Biochemist: The target is cystatin-A/B from Mytilus galloprovincialis: MMCGGLGNIVDADDDVKVLVEQVRRHLLTGAVNEKTGKNYGKLAALKYGTQVVAGTNYFVKVKSDDGSILHLRIYQPLPHTNQPAELHSVQENKSEEETLTYF
The starting antibody Fv, numbered sequentially along each chain, is: VH: QVQLQQPGAELVKPGASVKMSCKASGYTFTSSFITWVKQRPGQGLEWIGDILPAYGTANYNEKFKSKATLTVDTSSSTAYMQLRSLTSEDSAVYYCARVDFGIRGGGAYESYWGQGTSVTVSS VL: DIVLTQSPVSLAVSLGQRATISCRASESVDLSGINWMYWYQQKPGQAPKLLIYRASKLASGIPARFSGSGSRTDFTLTIHPVEADDVATYYCQQQEDSPYTFGGGTKLEIK

The predicted pose of the binder on its target:
């Protein structure tokens, strides 16, 4: 398995917005709360970048309904595995202006 | 062929519990949410909750949190819903459904529903 | 909870004509530019069948005479031309915020 670098940062498209919603529904079951200790509500995807792994890592800037900015690392396994996306990491307390970086 | 097989009917007494199954075949069971929906005779649809089999975790409509418990058994590709403390208000058809989000690759969205389990609570 | 109000409660449409069904949400179902609105067809004794997802996208295997439109709080399911096989009850559902509520249904008949 080879890990690529973080690709260009672009505005969120519909596919990434759907991916964030899948992760948000996982939030309702406690996944993000387990990593952050906080209940975040709705998450609006703003920007993202990708990294090629055995699948794809998505680094996504999201805005919660309380105005907080988070950076998420979401792992999407290869399509043939038919496995759901997984939230691997969360960075809290980001600014809206702050550039997404590898983490 | 994606199929969700549900038992056709359950006759139960007030105050009892019932656990109904939703056996999935034709796809990787852990890949999609299983959603549960209630429909009373001649009435509309109510969302009960959903469960993601990969993690075994469920989201509930608050109205149903004290009534329903959603679980999965991944070894048998089966989702379960248990209803407790049954009353006549629980007499309804209960559907399970597979939700497909249709991520990158642009595949057509598909929705697969079981044929429903008719629960009758009789005194 | 987001309340979905469908109108009309029932309608009768001649074969070949246009049927228009409205769904109004008590709160916006737009999250990040995606409208999380779904339309289902249900015939007596059968499970619901998905017609439209995310407001306007046609589900697999659904004929192009079904279409969805709208945004935020106001949504429309259009059937044109209406065929005899379209006699059913139609439901909208929002999936923007839990609980993922349904509208009360609209019964379509052929006149």
């Amino acid at each position: 398995m080879m890990c690529g670098g973080l690709g260009n940062i672009v505005d969120a498209d519909d596919d990434v917005k759907v991916l964030v919603e899948q992760v948000r529904r996982h939030l309702l079951t406690g996944a993000v709360n387990e990593k952050t200790g906080k209940n975040y509500g709705k998450l609006a995807a703003l920007k993202y970048g990708t990294q090629v792994v055995a699948g794809t890592n998505y680094f996504v800037k999201v805005k919660s309904d309380d105005g907080s900015i988070l950076h998420l690392r979401i792992y999407q396994p290869l399509p043939h595995t038919n496995q759901p996306a997984e939230l691997h990491s969360v960075q809290e307390n980001k600014s809206e202006e702050e550039t997404l970086t590898y983490f | 062929q994606v199929q969700l097989q549900q038992p056709g009917a359950e006759l139960v007494k007030p105050g009892a519990s019932v656990k109904m199954s939703c056996k999935a075949s034709g796809y990787t069971f852990t890949s999609s949410f299983i959603t549960w929906v209630k429909q009373r005779p001649g009435q509309g649809l109510e969302w009960i909750g959903d469960i993601l089999p990969a993690y075994g975790t469920a989201n509930y409509n608050e109205k149903f949190k004290s009534k329903a418990t959603l679980t999965v058994d991944t070894s048998s590709s089966t989702a379960y819903m248990q209803l407790r403390s049954l009353t006549s208000e629980d007499s309804a058809v209960y559907y399970c459904a597979r939700v497909d989000f249709g991520i990158r690759g642009g595949g057509a969205y598909e929705s697969y529903w079981g044929q429903g389990t008719s629960v009758t609570v009789s005194s | 909870d987001i309340v979905l109000t469908q109108s009309p409660v029932s309608l009768a449409v001649s074969l070949g004509q246009r049927a228009t069904i409205s769904c109004r949400a008590s709160e916006s179902v737009d999250l990040s530019g995606i409208n999380w609105m779904y339309w289902y067809q249900q015939k007596p004794g059968q499970a619901p069948k998905l017609l439209i997802y995310r407001a306007s996208k046609l589900a697999s295997g659904i004929p192009a005479r079904f279409s969805g439109s709208g945004s935020r709080t106001d949504f429309t399911l259009t059937i044109h031309p209406v065929e005899a096989d379209d006699v059913a009850t139609y439901y909208c559902q929002q999936q923007e915020d839990s609980p993922y509520t349904f509208g009360g249904g609209t019964k379509l008949e052929i006149k």

Structural biologist: All structures and mutation effects here are inferred from computer predictions, not measured.

Biochemist: What does H:Arg104Gln/L:Tyr100Leu do?

Structural biologist: It ranks worse than the start, which remains the working design. In the heavy chain's CDR3, H:Arg104 makes a salt bridge to target Asp13 and a hydrogen bond to Tyr48, while light-chain L:Tyr100 hydrogen-bonds to target Arg25. The mutant has no reliable pose, so neither loss can be singled out.

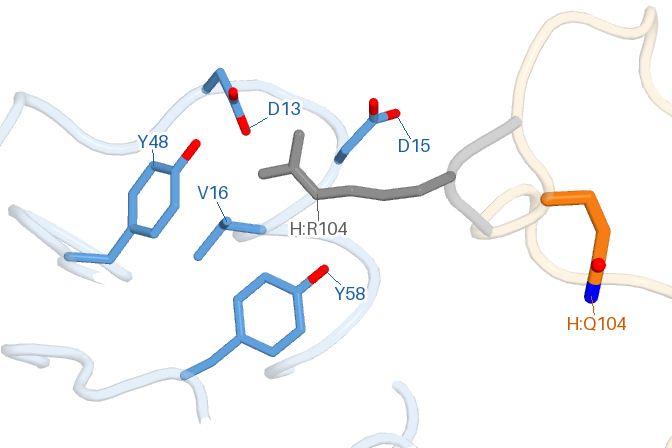
H:Arg104Gln near target Asp13, Asp15 and Tyr48, with the old side chain gray, the new one orange and target residues blue. Only one of the repeated predictions is pictured each time, with dashes for its possible hydrogen bonds; the text follows the consensus of the predictions, so the two can differ.

Biochemist: And L:Ser32Gly/L:Ile34Val, in CDR-L1?

Structural biologist: The pair underperforms in silico and is dropped. L:Ser32 hydrogen-bonds to target Lys17 and the Ala45 backbone, and L:Ile34 lies against helical Asp14 and Lys17. Smaller residues may loosen that fit, though the new pose is too uncertain to tell.

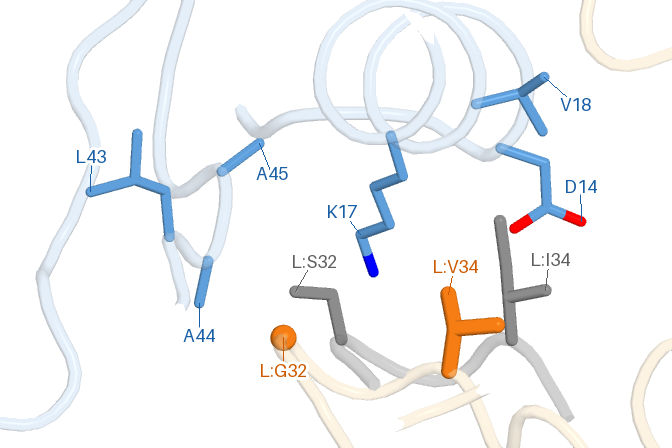
L:Ser32Gly/L:Ile34Val beside target Asp14, Lys17 and Ala45.

Biochemist: How does H:Arg104Phe/L:Ser32Asn fare?

Structural biologist: It comes out ahead in the prediction and becomes the working design. H:Phe104 gives up the arginine's polar contacts and rests on target Pro79, so the Asp13 salt bridge appears dispensable. L:Asn32 preserves the serine's hydrogen bonds and adds packing on Ala45. Either mutation could carry the gain.

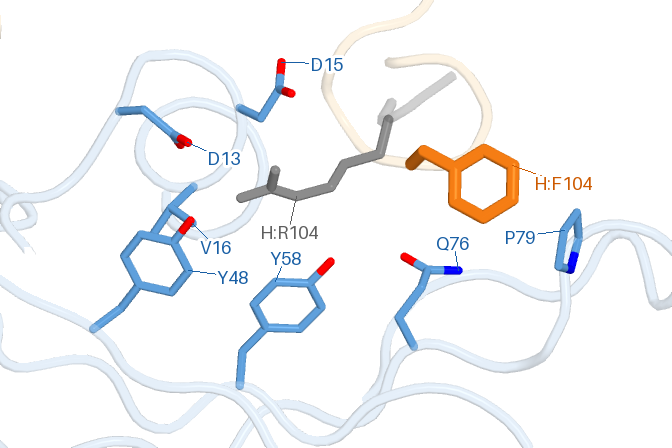
H:Arg104Phe among target Asp13, Tyr48, Tyr58 and Pro79.

Biochemist: What about H:Phe104Lys/L:Trp36Arg?

Structural biologist: Predicted affinity falls steeply, so neither stays. The rings they replace cover target Pro79 and, for L:Trp36, Val18 and Glu21. Flexible, charged chains may cover those surfaces poorly, but there is no dependable pose to check.

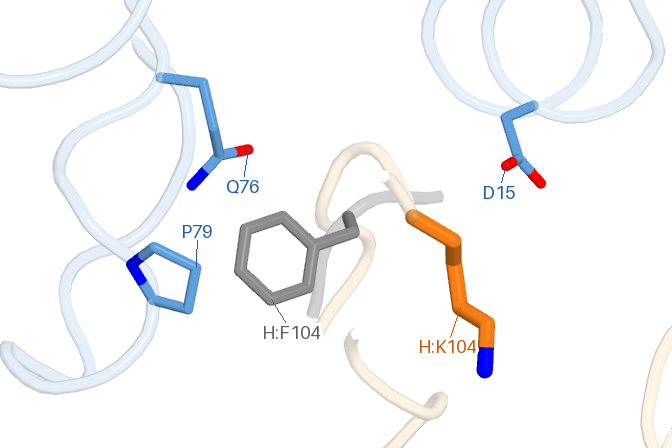
H:Phe104Lys near target Gln76 and Pro79.

Biochemist: Next is L:Trp36Tyr/L:Glu96Arg.

Structural biologist: That scores below the working design and is discarded. The smaller L:Tyr36 still reaches target Glu21 but loses Val18. In CDR-L3, L:Arg96 trades a salt bridge with target Lys42 for a backbone hydrogen bond, bringing like charges close. The pose also shifts, which blurs the cause.

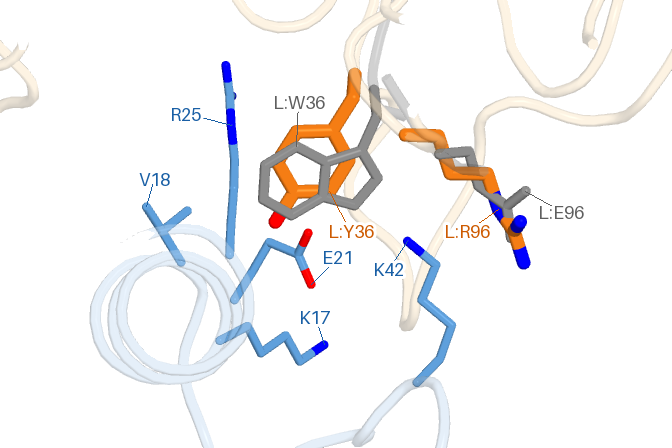
L:Trp36Tyr/L:Glu96Arg with target Val18, Glu21 and Lys42.

Biochemist: What happens with H:Ile103Leu/L:Glu96Ser?

Structural biologist: The ranking hardly moves, and the working design stands. H:Leu103 leaves target Pro79 for the hydrophobic Val18 and Leu19, while L:Ser96 only grazes Lys42. Either that salt bridge matters little or the new packing compensates.

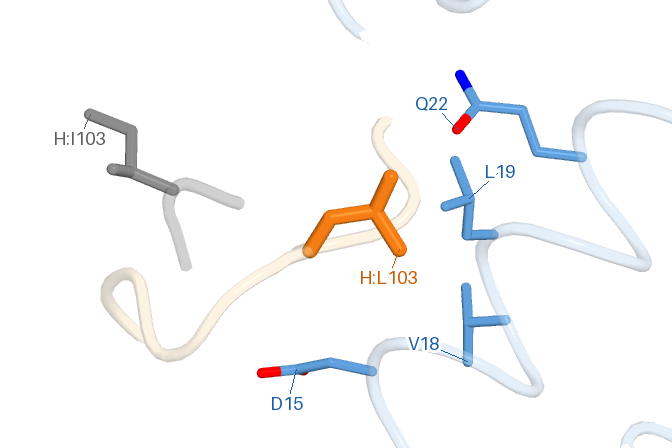
H:Ile103Leu near target Val18 and Leu19, with the old binder overlaid on the new pose.

Biochemist: And H:Phe104Leu/L:Ile34Glu?

Structural biologist: It ranks far worse and is rejected. No credible pose emerges, so the contacts of H:Phe104 with target Pro79 and L:Ile34 with Asp14 and Lys17 have no visible replacements. Glutamate would put an acid beside Asp14, a possible source of repulsion.

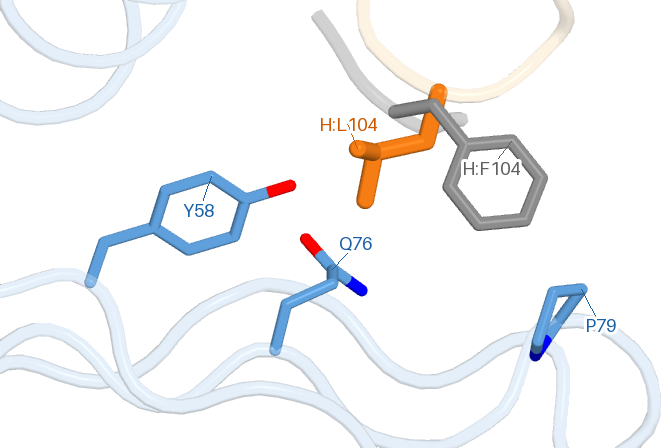
H:Phe104Leu near target Tyr58, Gln76 and Pro79.

Biochemist: Where does H:Phe33Tyr/H:Tyr109Asn land?

Structural biologist: About level, and it is not adopted. In CDR-H1, H:Tyr33 gains a hydrogen bond to the backbone of target His26 but loses the phenylalanine's packing on Arg25 as the pose moves. Neither residue at H:109 engages the target consistently.

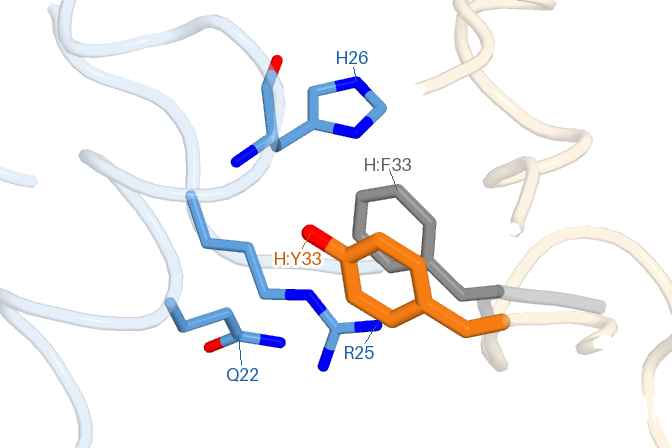
H:Phe33Tyr beside target Arg25 and His26, with the old binder overlaid on the new pose.

Biochemist: What comes of H:Phe101Leu/L:Gln95Glu?

Structural biologist: Predicted affinity is essentially unchanged, so we keep the working design. H:Phe101 spans target Val18, Gln22 and Arg25, whereas leucine holds only Gln22. L:Glu95 turns a hydrogen bond with Arg25 into a salt bridge. The charge pairing might offset the reduced packing.

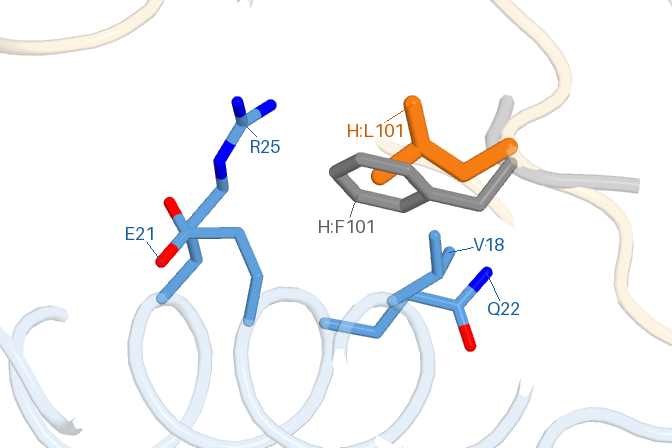
H:Phe101Leu against target Val18, Gln22 and Arg25.

Biochemist: How about H:Leu52Val/L:Asn32Ala?

Structural biologist: This step comes out behind in the prediction and is set aside. H:Val52, in CDR-H2, still touches target His26. L:Ala32 keeps its backbone bond to Lys17 but loses both the packing and the hydrogen bond at Ala45. That makes the missing polar side chain a plausible, unproven cause.

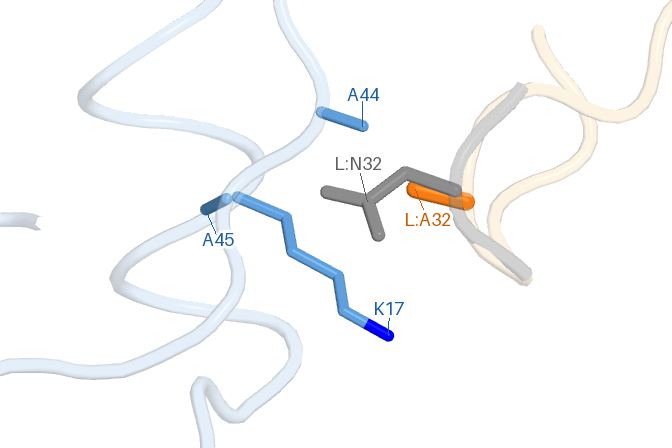
L:Asn32Ala beside target Lys17, Ala44 and Ala45.

Biochemist: And L:Ile34Thr/L:Trp36Arg/L:Glu96Thr together?

Structural biologist: They score far below the working design, and none is kept. They replace the hydrophobic side chains lying along the target helix from Asp14 to Glu21 and remove an acid paired with Lys42. The model cannot place this binder with confidence, so the blame cannot be divided.

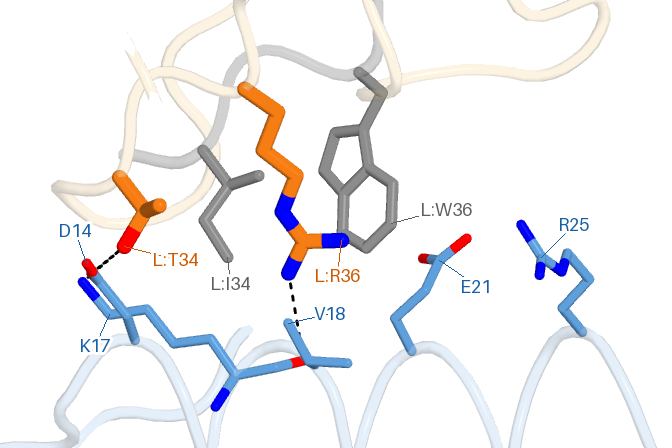
L:Ile34Thr/L:Trp36Arg along target Asp14, Lys17, Val18 and Glu21.

Biochemist: What does H:Phe104Leu/L:Asn32Asp give?

Structural biologist: A near tie, leaving the working design in place. H:Leu104 settles on target Tyr58 instead of Pro79. L:Asp32 keeps the Ala45 hydrogen bond and adds a salt bridge to Lys17. Since leucine is tolerated here, L:Ile34Glu is the likelier cause of the earlier drop with H:Phe104Leu.

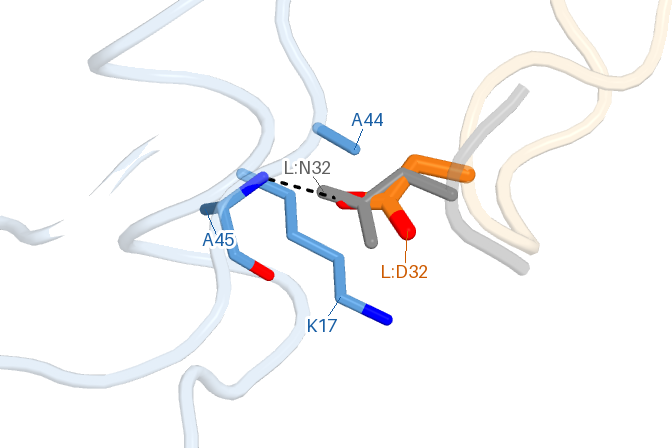
L:Asn32Asp beside target Lys17, Ala44 and Ala45.

Biochemist: Then H:Thr57Leu/L:Ile34His?

Structural biologist: It underperforms heavily in silico and is dropped, with no trustworthy pose. Leucine cannot supply the side-chain hydrogen bond from H:Thr57 to target Thr29, and histidine puts a polar ring against Asp14 and Lys17. Every replacement of L:Ile34 so far accompanies an uncertain pose, suggesting that isoleucine's size and shape matter, although none is tested alone.

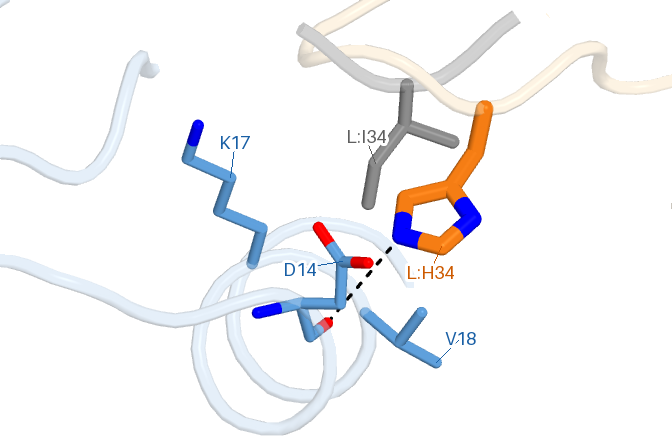
L:Ile34His near target Asp14, Lys17 and Val18.

Biochemist: What of H:Tyr55Ser/H:Phe104Tyr/L:Arg54Val?

Structural biologist: The combination ranks worse and is not carried forward. H:Ser55 loses the tyrosine's contact with target Gly30, and L:Val54 in CDR-L2 scarcely reaches Val18, where arginine packs. H:Tyr104 lies on Gln76 rather than Pro79 in a shifted pose. Shortening side chains that reach the helices may be the cost.

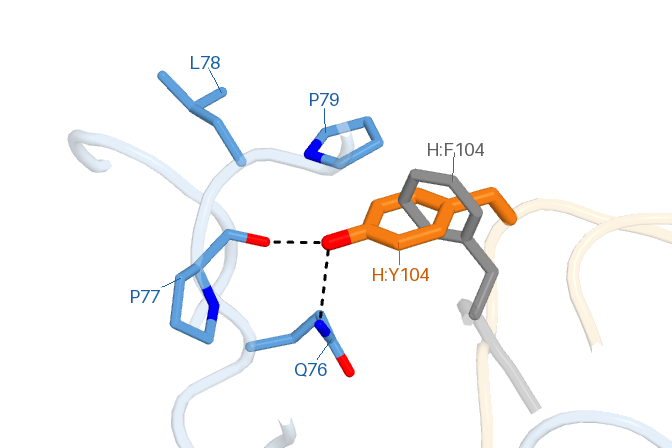
H:Phe104Tyr near target Gln76 and Pro79.

Biochemist: And H:Phe101Leu/L:Leu31Phe/L:Asn32Asp?

Structural biologist: It scores on a par with the working design, which stays. L:Phe31 extends the leucine's contact with target Lys42 to Leu43 and Ala44, and L:Asp32 again pairs with Lys17. However, H:Leu101 loses Val18, and L:Asp97 lets go of Lys42. The gains and losses may cancel.

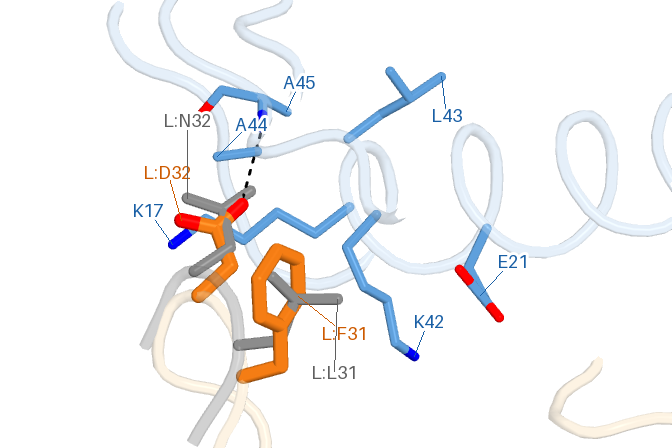
L:Leu31Phe/L:Asn32Asp with target Lys17, Lys42, Leu43 and Ala44.

Biochemist: How does H:Phe33Ala/H:Leu52Pro do?

Structural biologist: It outperforms the working design in silico and takes its place. H:Phe33 packs on target Arg25 and His26, and H:Leu52 on His26, yet their smaller replacements only brush that surface. Meanwhile, H:Phe101 gains contact with His26. Removing bulk may let CDR-H3 sit better, but the contacts do not fully explain the gain.

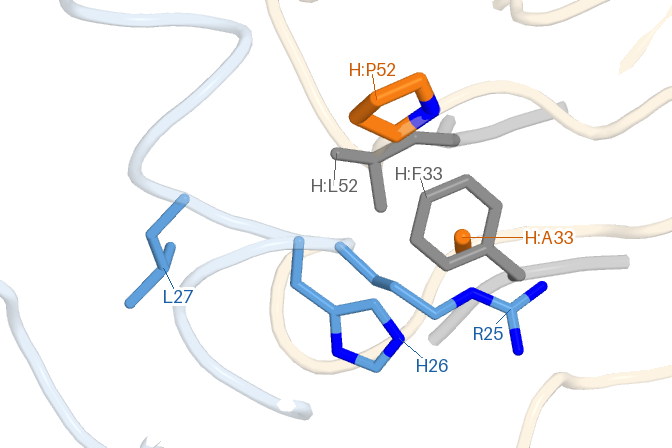
H:Phe33Ala/H:Leu52Pro facing target Arg25 and His26.

Biochemist: What about H:Ile103Val/L:Leu31Phe/L:Gln95Glu?

Structural biologist: Predicted affinity rises, and all three join the working design. Neither residue at H:103 makes a lasting contact. L:Phe31 again spreads over target Lys42, Leu43 and Ala44. L:Glu95 forms a salt bridge with Arg25 and a backbone hydrogen bond to Lys42, while L:Glu96 and L:Asp97 lose their Lys42 salt bridges. Both light-chain mutations appear earlier in level steps with H:Phe101Leu, which may have masked a benefit, though the background differs too.

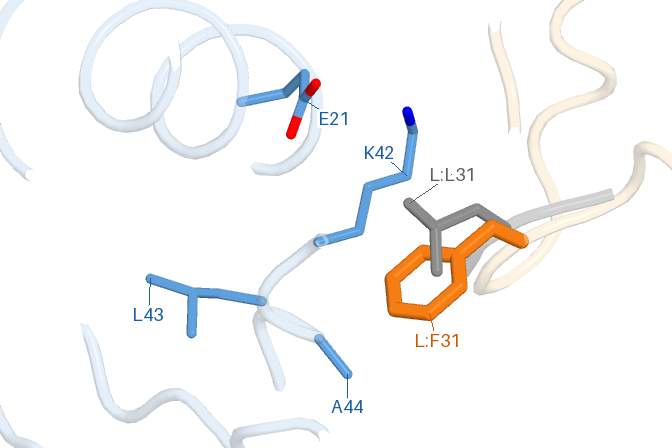
L:Leu31Phe against target Lys42, Leu43 and Ala44.

Biochemist: Which design is best overall?

Structural biologist: That one, carrying H:Phe33Ala/H:Leu52Pro/H:Ile103Val/H:Arg104Phe and L:Leu31Phe/L:Ser32Asn/L:Gln95Glu. It ranks far better than the start, and its predicted interface is moderately confident.
Its sequence is: VH: QVQLQQPGAELVKPGASVKMSCKASGYTFTSSAITWVKQRPGQGLEWIGDIPPAYGTANYNEKFKSKATLTVDTSSSTAYMQLRSLTSEDSAVYYCARVDFGVFGGGAYESYWGQGTSVTVSS VL: DIVLTQSPVSLAVSLGQRATISCRASESVDFNGINWMYWYQQKPGQAPKLLIYRASKLASGIPARFSGSGSRTDFTLTIHPVEADDVATYYCQQEEDSPYTFGGGTKLEIK

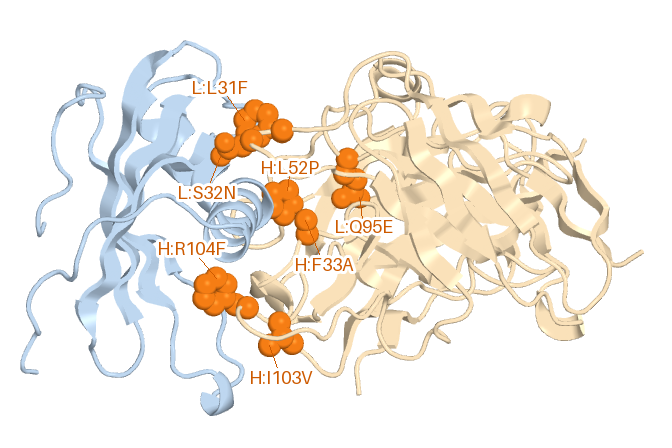
The final complex, with the target pale blue, the binder pale orange and side chains that differ from the start as orange spheres.

Biochemist: So what does this target want from a binder?

Structural biologist: The predictions favor hydrophobic cover along the target helix from Asp14 to His26. L:Ile34 lies on Asp14 and Lys17, L:Trp36 on Val18 and Glu21, and H:Phe101 stretches from Val18 to His26. H:Phe104 ends up against Asp15, Leu19, Tyr58 and Gln76, and leucine seems tolerable there too. Small residues at H:33 and H:52 suit the space by His26, and a ring at L:31 covers Lys42 to Ala44.

The favored polar contacts are localized. L:32 prefers asparagine or aspartate, able to hydrogen-bond to the target's Ala45 backbone, and the acids L:Glu95 and H:Asp50 pair with Arg25. Salt bridges to Asp13 and Lys42 appear expendable. Since every step combines mutations, these assignments remain inferences, but the predictions argue against replacing L:Ile34, putting arginine or tyrosine at L:36, or trimming L:32 to glycine or alanine.